# Mutating a helical minibinder against a Streptomyces DUF952 protein

The starting design is a 72-residue minibinder with two helices joined by a loop rich in glycine and aspartate. It does not settle into a reliable position on its target, a DUF952 domain-containing protein from Streptomyces. All structures and binding effects described here are computed, and none has been measured.

Target sequence: MIFHVVPLDDWLLAPDRPYSPRVLAEGGFIPCTAYESQALAIADTRFREAVGPVMTLMIDEHRLDARLRWEPSPQIYGRINRSAVAGMLEVERDHEGRALALAVWS

Starting binder sequence: QREALAQLAQIIEDMRDFLSRFGHAGGGGDDDDRAFSADSPAFRRLMEKALARFLKYYRRAVRRARRRRRRA

The predicted pose of the binder on its target:
């Protein structure tokens, strides 16, 4: 299981197509994390200004269509097929946008 | 803040429109019958949860705007 932090509205843009974030177009891969704690740190540093919910995607490596490399963190070389997402964790944030915890959607 | 409220409102409208179309025939009133979205009850449940979360954020933003008006 690997993790990727994304604003929910960004994930839902064109939901009938594989996910293609701006970072893929600019850098040629999608950076992911091997651990939830690393995803939480990314949410705390990069997504404080997000208007809506910030999510951490739980990506099943075995369902992923794109090539995955570990350098040493997991990096996805292509778009993320929607079927590769096994679940989502919401980043719990305070009024200043600080990332406090990851919570399973109920 | 007015920009955030407008952005949230637009997202909510788009999601309601999508869910209306998806629930009837997958891809709604167009011929987009891609396997990803048309036959996935799990994806529909995800979209419904997402809509509920955006509504919570919208209601919170409205309450903040109303509190600022009362202070002014």
């Amino acid at each position: 299981m690997i993790f990727h932090v994304v604003p929910l509205d960004d994930w839902l843009l064109a939901p009938d197509r594989p996910y293609s974030p701006r970072v893929l177009a600019e850098g040629g891969f999608i950076p992911c994390t091997a651990y939830e704690s690393q995803a939480l740190a990314i949410a705390d540093t990069r997504f404080r200004e997000a208007v809506g919910p910030v999510m951490t995607l739980m990506i099943d490596e075995h369902r992923l269509d794109a090539r995955l490399r570990w350098e040493p963190s997991p990096q996805i070389y292509g778009r993320i097929n929607r079927s590769a997402v096994a679940g989502m964790l919401e980043v719990e944030r305070d009024h200043e946008g600080r990332a406090l915890a990851l919570a399973v959607w109920s | 803040q007015r920009e955030a409220l407008a952005q949230l409102a637009q997202i909510i409208e788009d999601m309601r429109d999508f869910l209306s179309r998806f629930g009837h025939a997958g891809g709604g009133g167009d011929d987009d019958d891609r396997a990803f979205s048309a036959d996935s009850p799990a994806f529909r449940r995800l979209m419904e949860k997402a809509l509920a979360r955006f509504l919570k954020y919208y209601r919170r933003a409205v309450r903040r705007a109303r509190r600022r008006r009362r202070r002014a």

Each mutant is made from the best design so far and compared with it. Mutations always refer to the binder.

## L8F, L46V and A50M

L8F enlarges a side chain in the first helix, while L46V and A50M shrink one and lengthen another in the second. None of the original residues has contacts that can be assigned. Computed binding goes down. The mutant also lacks a dependable pose, so there is no structural explanation, and the starting design is kept.

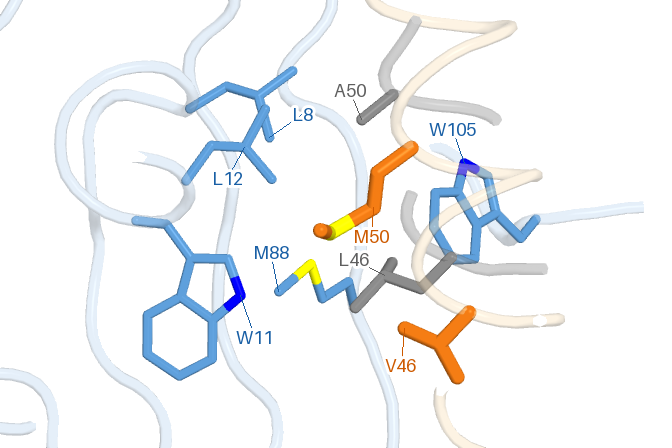
A50M and L46V near target Leu8, Trp11, Leu12, Met88 and Trp105, with old side chains in gray, new ones in orange and target residues in blue. Throughout, dashed lines are the polar contacts of just the one model drawn; the description keeps to bonds found in a majority of the models.

## K49Y

An aromatic ring replaces binder Lys49, a second-helix residue with no established partner. The change is expected to hurt. With both designs placed so uncertainly, the cause is unclear, and lysine stays.

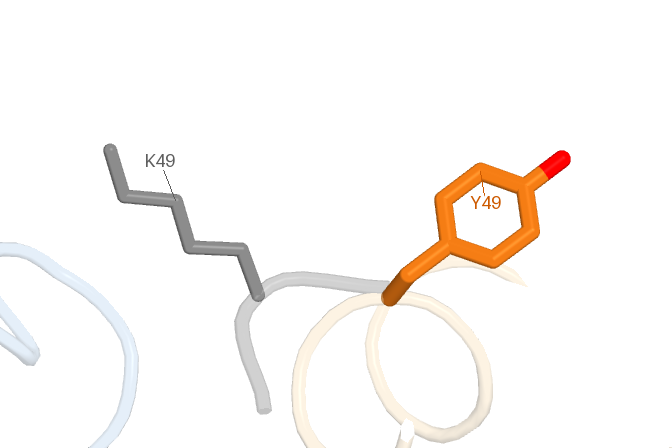
K49Y, with the old binder laid onto the new pose and no target residue close enough to draw.

## Y57H

Binder Tyr57, farther along the second helix, likewise has no defined contacts. With histidine there, predicted binding is improved, and this mutant becomes the best design so far. The binder now takes a definite position, with His57 against the target's Val51, Gly52 and Pro53. Glycine and proline offer a surface on which a flat ring can lie, and the smaller ring may fit it more easily than tyrosine does.

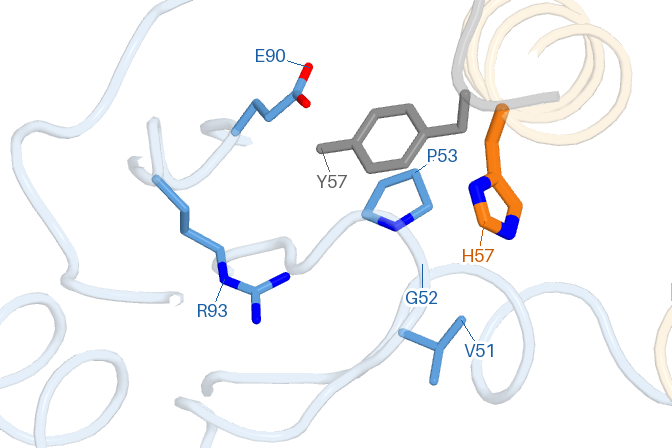
Y57H with target Val51, Gly52, Pro53, Glu90 and Arg93.

## F18M, A35I and F36Y

Binder Phe18, in the first helix, rests on target Pro15 and Asp16. In the binder's loop, Ala35 touches target Asp16, while Phe36 makes no lasting contact. Computed binding falls sharply when all three change, and the mutant is dropped. Its pose is no longer well defined. Losing the ring against the target's proline is a plausible cause, but the loop mutations could contribute too.

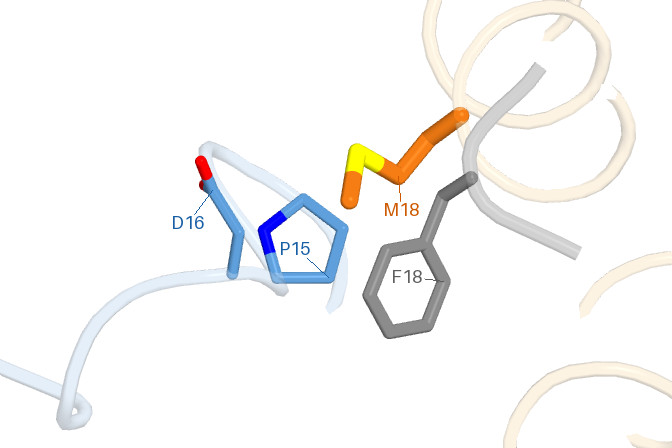
F18M with target Pro15 and Asp16.

## I11M, F18A and S37N

Binder Ile11 lies against target Asp9 and Leu12, Phe18 covers target Pro15 and Asp16, and Ser37 in the loop has no regular partner. This combination is expected to hurt greatly and is not kept. Again the binder loses its defined placement. Two contacts of the first helix change at once, so the loss cannot be assigned to either alone.

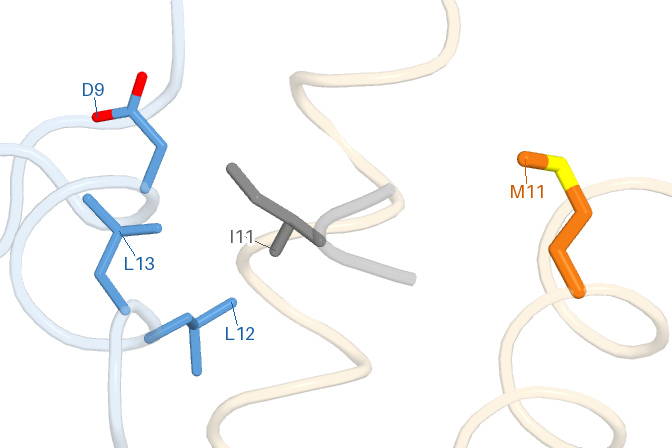
I11M with target Asp9, Leu12 and Leu13, the mutant laid onto the earlier design's pose.

## F43Y

This mutation adds a hydroxyl to binder Phe43, whose ring sits in the second helix against target Arg82. Computed binding goes up by a large margin, and Tyr43 is carried forward. The ring keeps its arginine contact, and the residue gains a hydrogen bond to the backbone of target Pro15. The gain probably comes from adding a directional bond without giving up any packing.

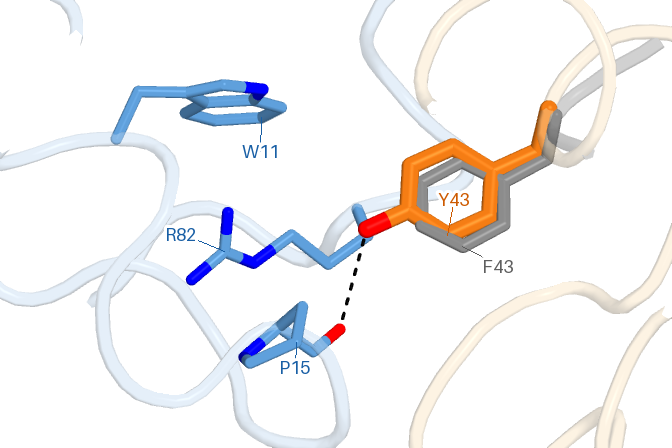
F43Y with target Trp11, Pro15 and Arg82.

## M15L, A38I and M47I

Binder Met15, in the first helix, touches target Leu12 and Pro15, and Met47, in the second, touches target Trp11. Ala38 in the loop has no consistent contact. Predicted binding is strongly reduced, so all three mutations are discarded.

The replacements keep the same partners, but neighboring contacts rearrange. Binder Tyr43 and Leu46 reach target Trp11, binder Ala50 meets target Leu12, and binder Leu46 leaves target Gly87. Branched side chains may fit this surface less well than flexible methionines, although the contacts alone do not explain so large a loss.

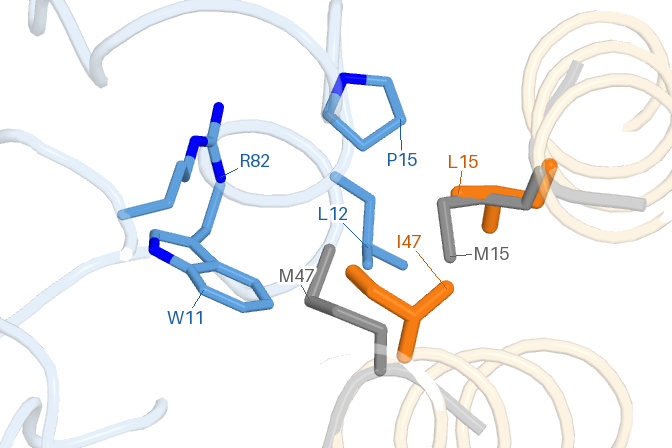
M47I and M15L with target Trp11, Leu12, Pro15 and Arg82.

## I11Q

A polar amide replaces binder Ile11, which now spans target Asp9, Leu12 and Leu13. Computed binding drops steeply, and isoleucine is retained. Gln11 forms a hydrogen bond to the backbone of target Asp9 but loses both leucines. Binder Met15 also parts from target Pro15, and binder Met47 from target Trp11. One hydrogen bond appears to be poor compensation for disrupting a hydrophobic cluster.

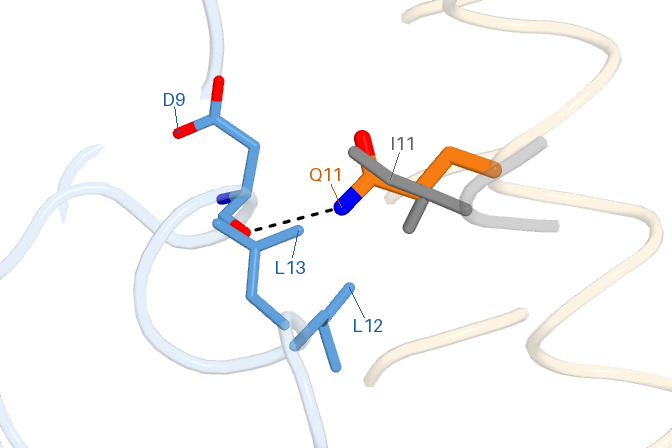
I11Q with target Asp9, Leu12 and Leu13.

## Y43Q

Binder Tyr43 lies on target Arg82 and bonds to the backbone of target Pro15. Glutamine in its place is expected to hurt, and tyrosine stays. Gln43 instead touches target Ser83 and hydrogen bonds to the backbone of target Val85. Binder Leu46 gains contact with that valine, while binder Met47 loses target Trp11. Hydrogen bonding alone seems insufficient here, as tyrosine supplies both a broad ring and the reach to the target's proline.

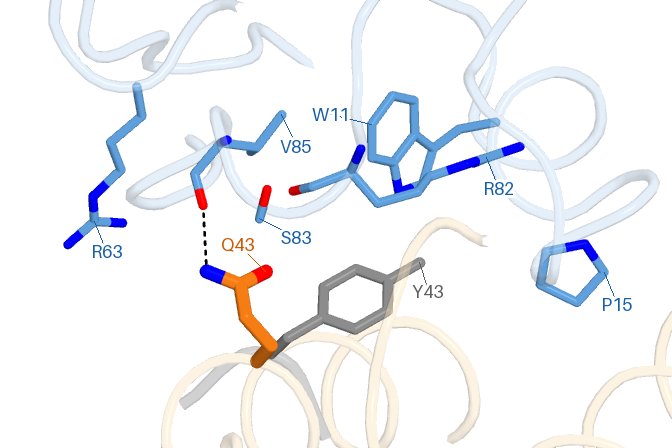
Y43Q with target Trp11, Pro15, Arg63, Arg82, Ser83 and Val85.

## R53Y

Binder Arg53, in the second helix, runs along target Leu8 and Pro53 and forms a salt bridge with target Glu90. With tyrosine, predicted binding is greatly reduced, and the mutation is rejected.

Tyr53 keeps these neighbors and adds target Trp105, but a neutral hydrogen bond replaces the salt bridge. The binder shifts, bringing its Phe54 onto target Pro53 and pulling its His57 off target Val51 and Gly52. Both the lost charge pairing and the displacement are likely to be costly.

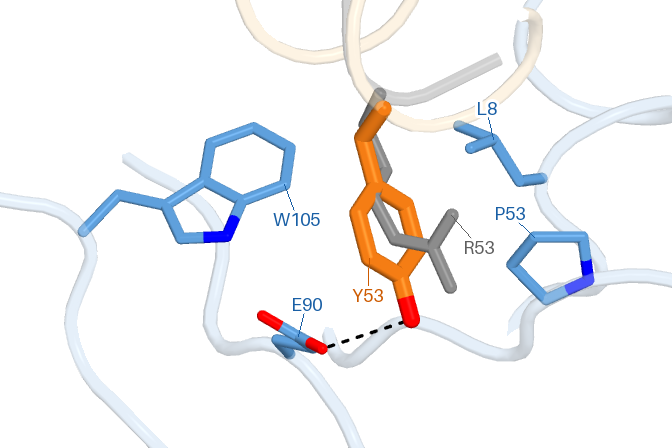
R53Y with target Leu8, Pro53, Glu90 and Trp105.

## K49R

Arginine preserves the positive charge of binder Lys49, which leans on target Trp105. Predicted binding is essentially unchanged, and lysine is kept. Arg49 meets the same tryptophan, so its larger charged group appears to add little.

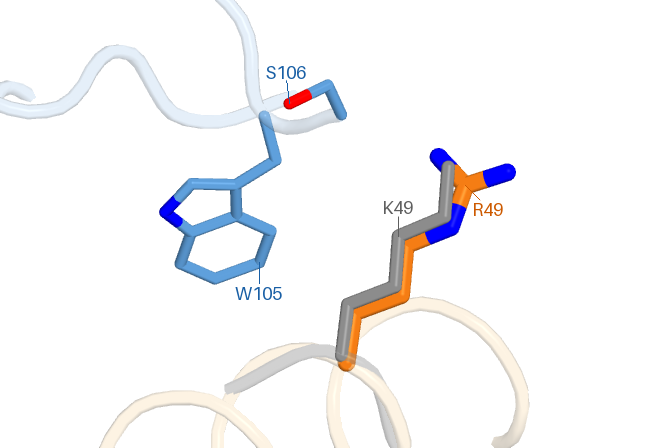
K49R with target Trp105 and Ser106.

## F36M, Y43R and K49H

In the best design so far, binder Phe36 touches target Asp16, Tyr43 engages target Pro15 and Arg82, and Lys49 contacts target Trp105. Changing the three together sends computed binding far down, and none is adopted. The mutant has no reliable pose. Y43R is a reasonable suspect, since it removes the tyrosine and brings a positive charge near the target's arginine, but its effect is not isolated.

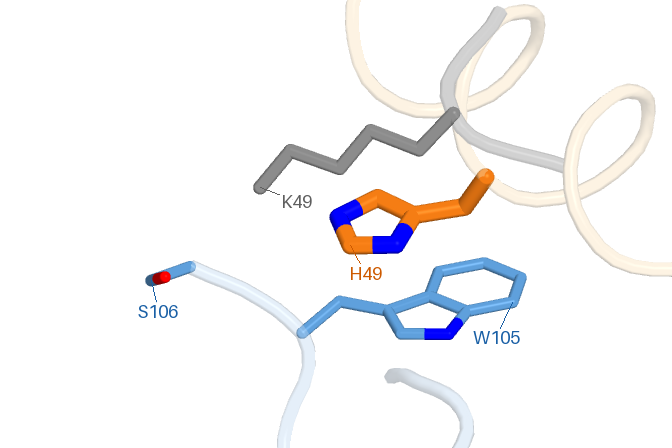
K49H with target Trp105 and Ser106, the mutant laid onto the earlier design's pose.

## A38T, H57F and A72Q

Binder His57 covers target Val51, Gly52 and Pro53, whereas Ala38 in the loop and Ala72 at the chain's end make no sustained contact. Computed binding goes up, and all three mutations enter the best design so far. Phe57 covers the same patch, while Thr38 and Gln72 remain without steady partners. A more hydrophobic ring may suit this nonpolar surface, though the gain can be credited only to the set.

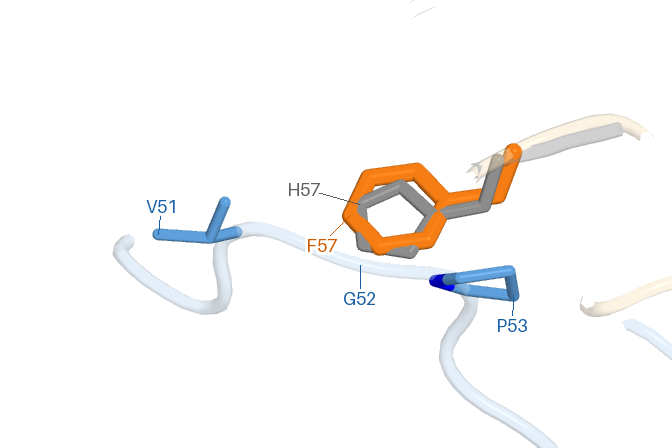
H57F with target Val51, Gly52 and Pro53.

## R34N

This mutation removes the charge of binder Arg34, a loop residue with no persistent target contact. It makes little difference to predicted binding and is not carried forward. Asn34 finds no stable partner either, which fits a position outside the interface.

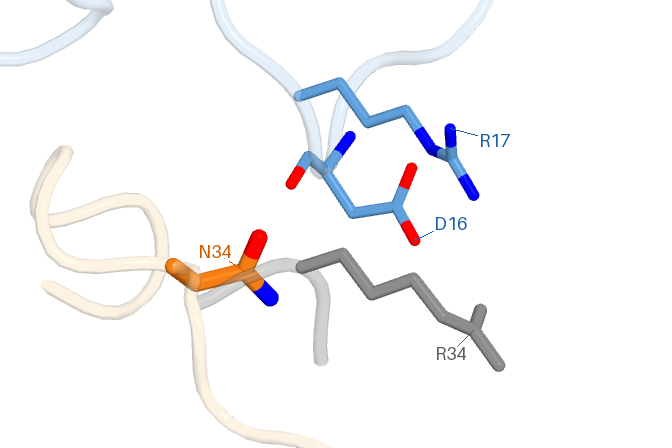
R34N with target Asp16 and Arg17.

## F18Y

A hydroxyl is added to binder Phe18, the ring on target Pro15 and Asp16. Predicted binding is reduced, so phenylalanine remains. Tyr18 keeps both partners, but binder Ile11 loses target Leu13, and target Pro15 loses both its contact with binder Met47 and its hydrogen bond from binder Tyr43. Unlike the hydroxyl at position 43, this one gains no bond and seems to disturb its neighbors.

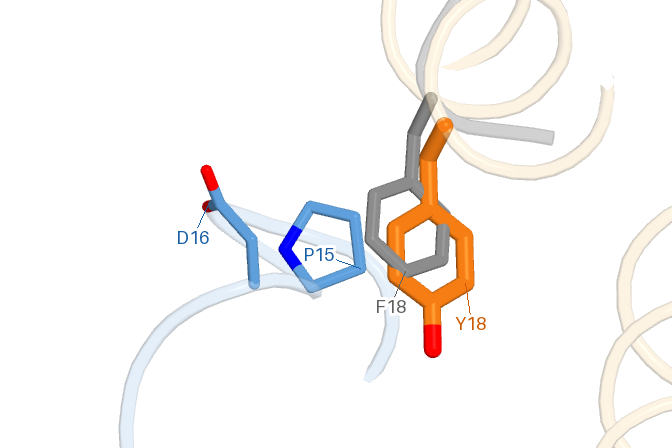
F18Y with target Pro15 and Asp16.

## I12V

Valine shortens binder Ile12, a first-helix residue that does not regularly touch the target. Computed binding holds about level, and isoleucine stays. Val12 is also clear of the interface, so the missing carbon probably matters little.

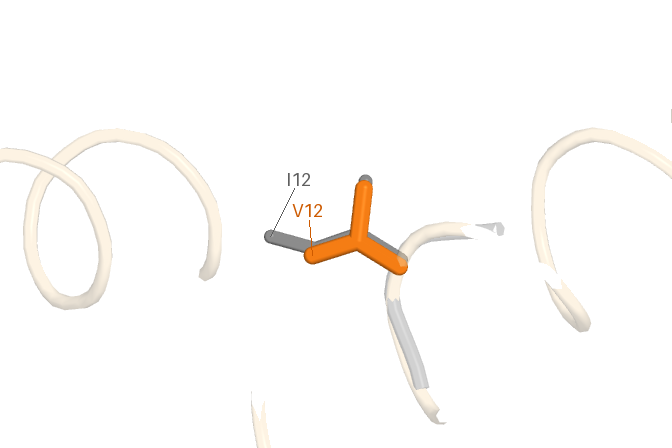
I12V, with no target residue close enough to draw.

## Q7F

Binder Gln7, early in the first helix, has no steady partner. Phenylalanine there is expected neither to help nor to hurt appreciably, and it is not adopted. The ring only grazes target Asp9, presumably burying too little surface to matter.

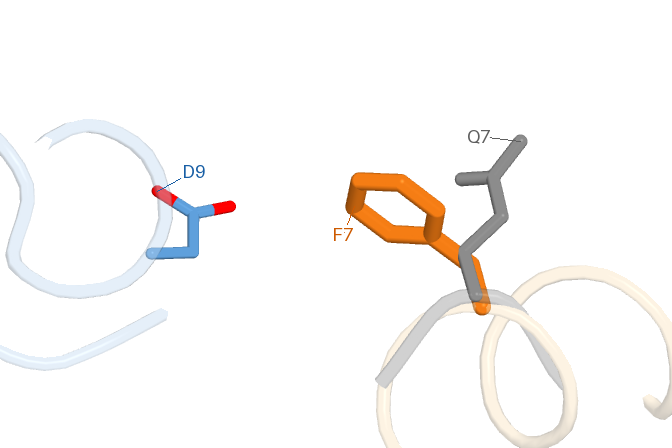
Q7F with target Asp9.

## S37T, K49H and F57H

Binder Ser37 has no lasting contact, Lys49 lies on target Trp105, and Phe57 lies on target Val51, Gly52 and Pro53. Computed binding goes down, and the mutant is set aside. All three positions keep their contact patterns, which therefore do not explain the loss. The result agrees with a preference for phenylalanine over histidine at 57, but the other mutations may share responsibility.

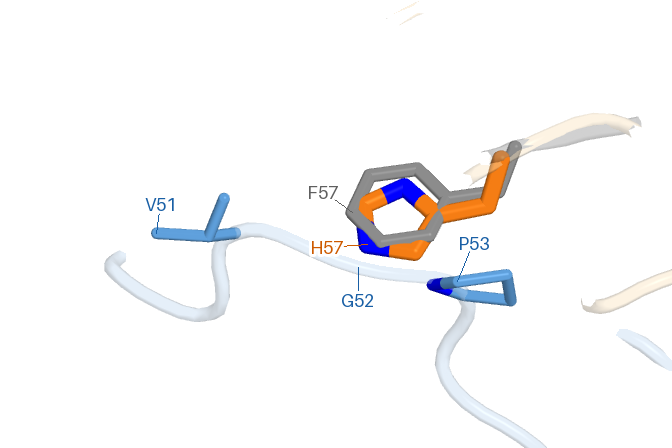
F57H with target Val51, Gly52 and Pro53.

## K49E

Glutamate reverses the charge of binder Lys49, next to target Trp105. Predicted binding is about the same, and lysine is retained. Glu49 still touches the tryptophan, although binder Leu46 no longer does. Since lysine, arginine and glutamate fare alike, this contact probably depends more on the side chain's carbon stem than on its charge.

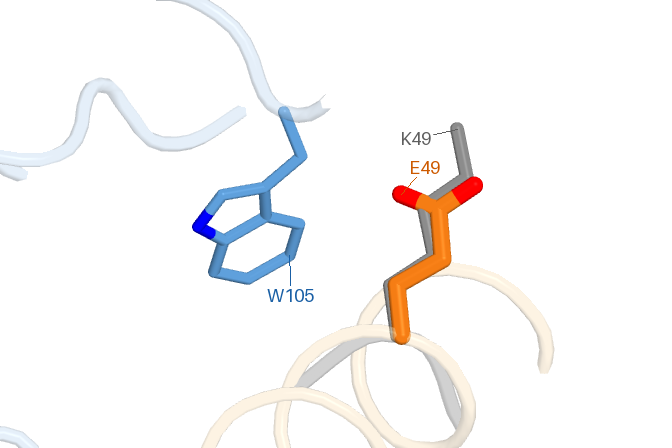
K49E with target Trp105.

## The final design and what the target wants

The best design overall comes from the A38T, H57F and A72Q mutant, and differs from the start by A38T, F43Y, Y57F and A72Q. Its predicted binding is greatly improved, and its interface is modelled with confidence.

Final binder sequence: QREALAQLAQIIEDMRDFLSRFGHAGGGGDDDDRAFSTDSPAYRRLMEKALARFLKFYRRAVRRARRRRRRQ

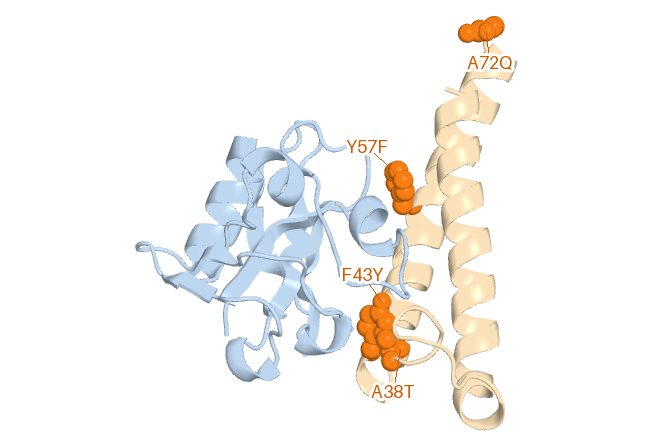
The final complex, with the target in pale blue, the binder in pale orange and side chains that differ from the start as orange spheres.

The predictions favor a largely hydrophobic face built from both helices. On the first, binder Ile11, Met15 and Phe18 cover the target from Asp9 to Asp16, including Leu12, Leu13 and Pro15. Position 11 does better with isoleucine than with a polar amide, and position 18 with a ring that lacks a hydroxyl.

On the second helix, binder Met47 meets target Trp11 and Pro15, Leu46 meets target Gly87, Met88 and Trp105, and Ala50 also meets that tryptophan. Binder Phe54 lies on target Leu8, Asp9 and Leu12. None of these four was changed alone, so their individual preferences remain open. Position 57 appears to suit a ring on target Val51, Gly52 and Pro53, with histidine favored over tyrosine and phenylalanine probably the best of the three.

Two polar interactions complete the predicted interface. Binder Tyr43 bonds to the backbone of target Pro15 while lying on target Arg82, and binder Arg53 pairs with target Glu90. Position 49 accepts either charge, and the single mutations at 7, 12 and 34 matter little. The predictions argue against giving up the tyrosine or the salt bridge, and against adding polar groups that disrupt the hydrophobic packing, even when they bring a new hydrogen bond.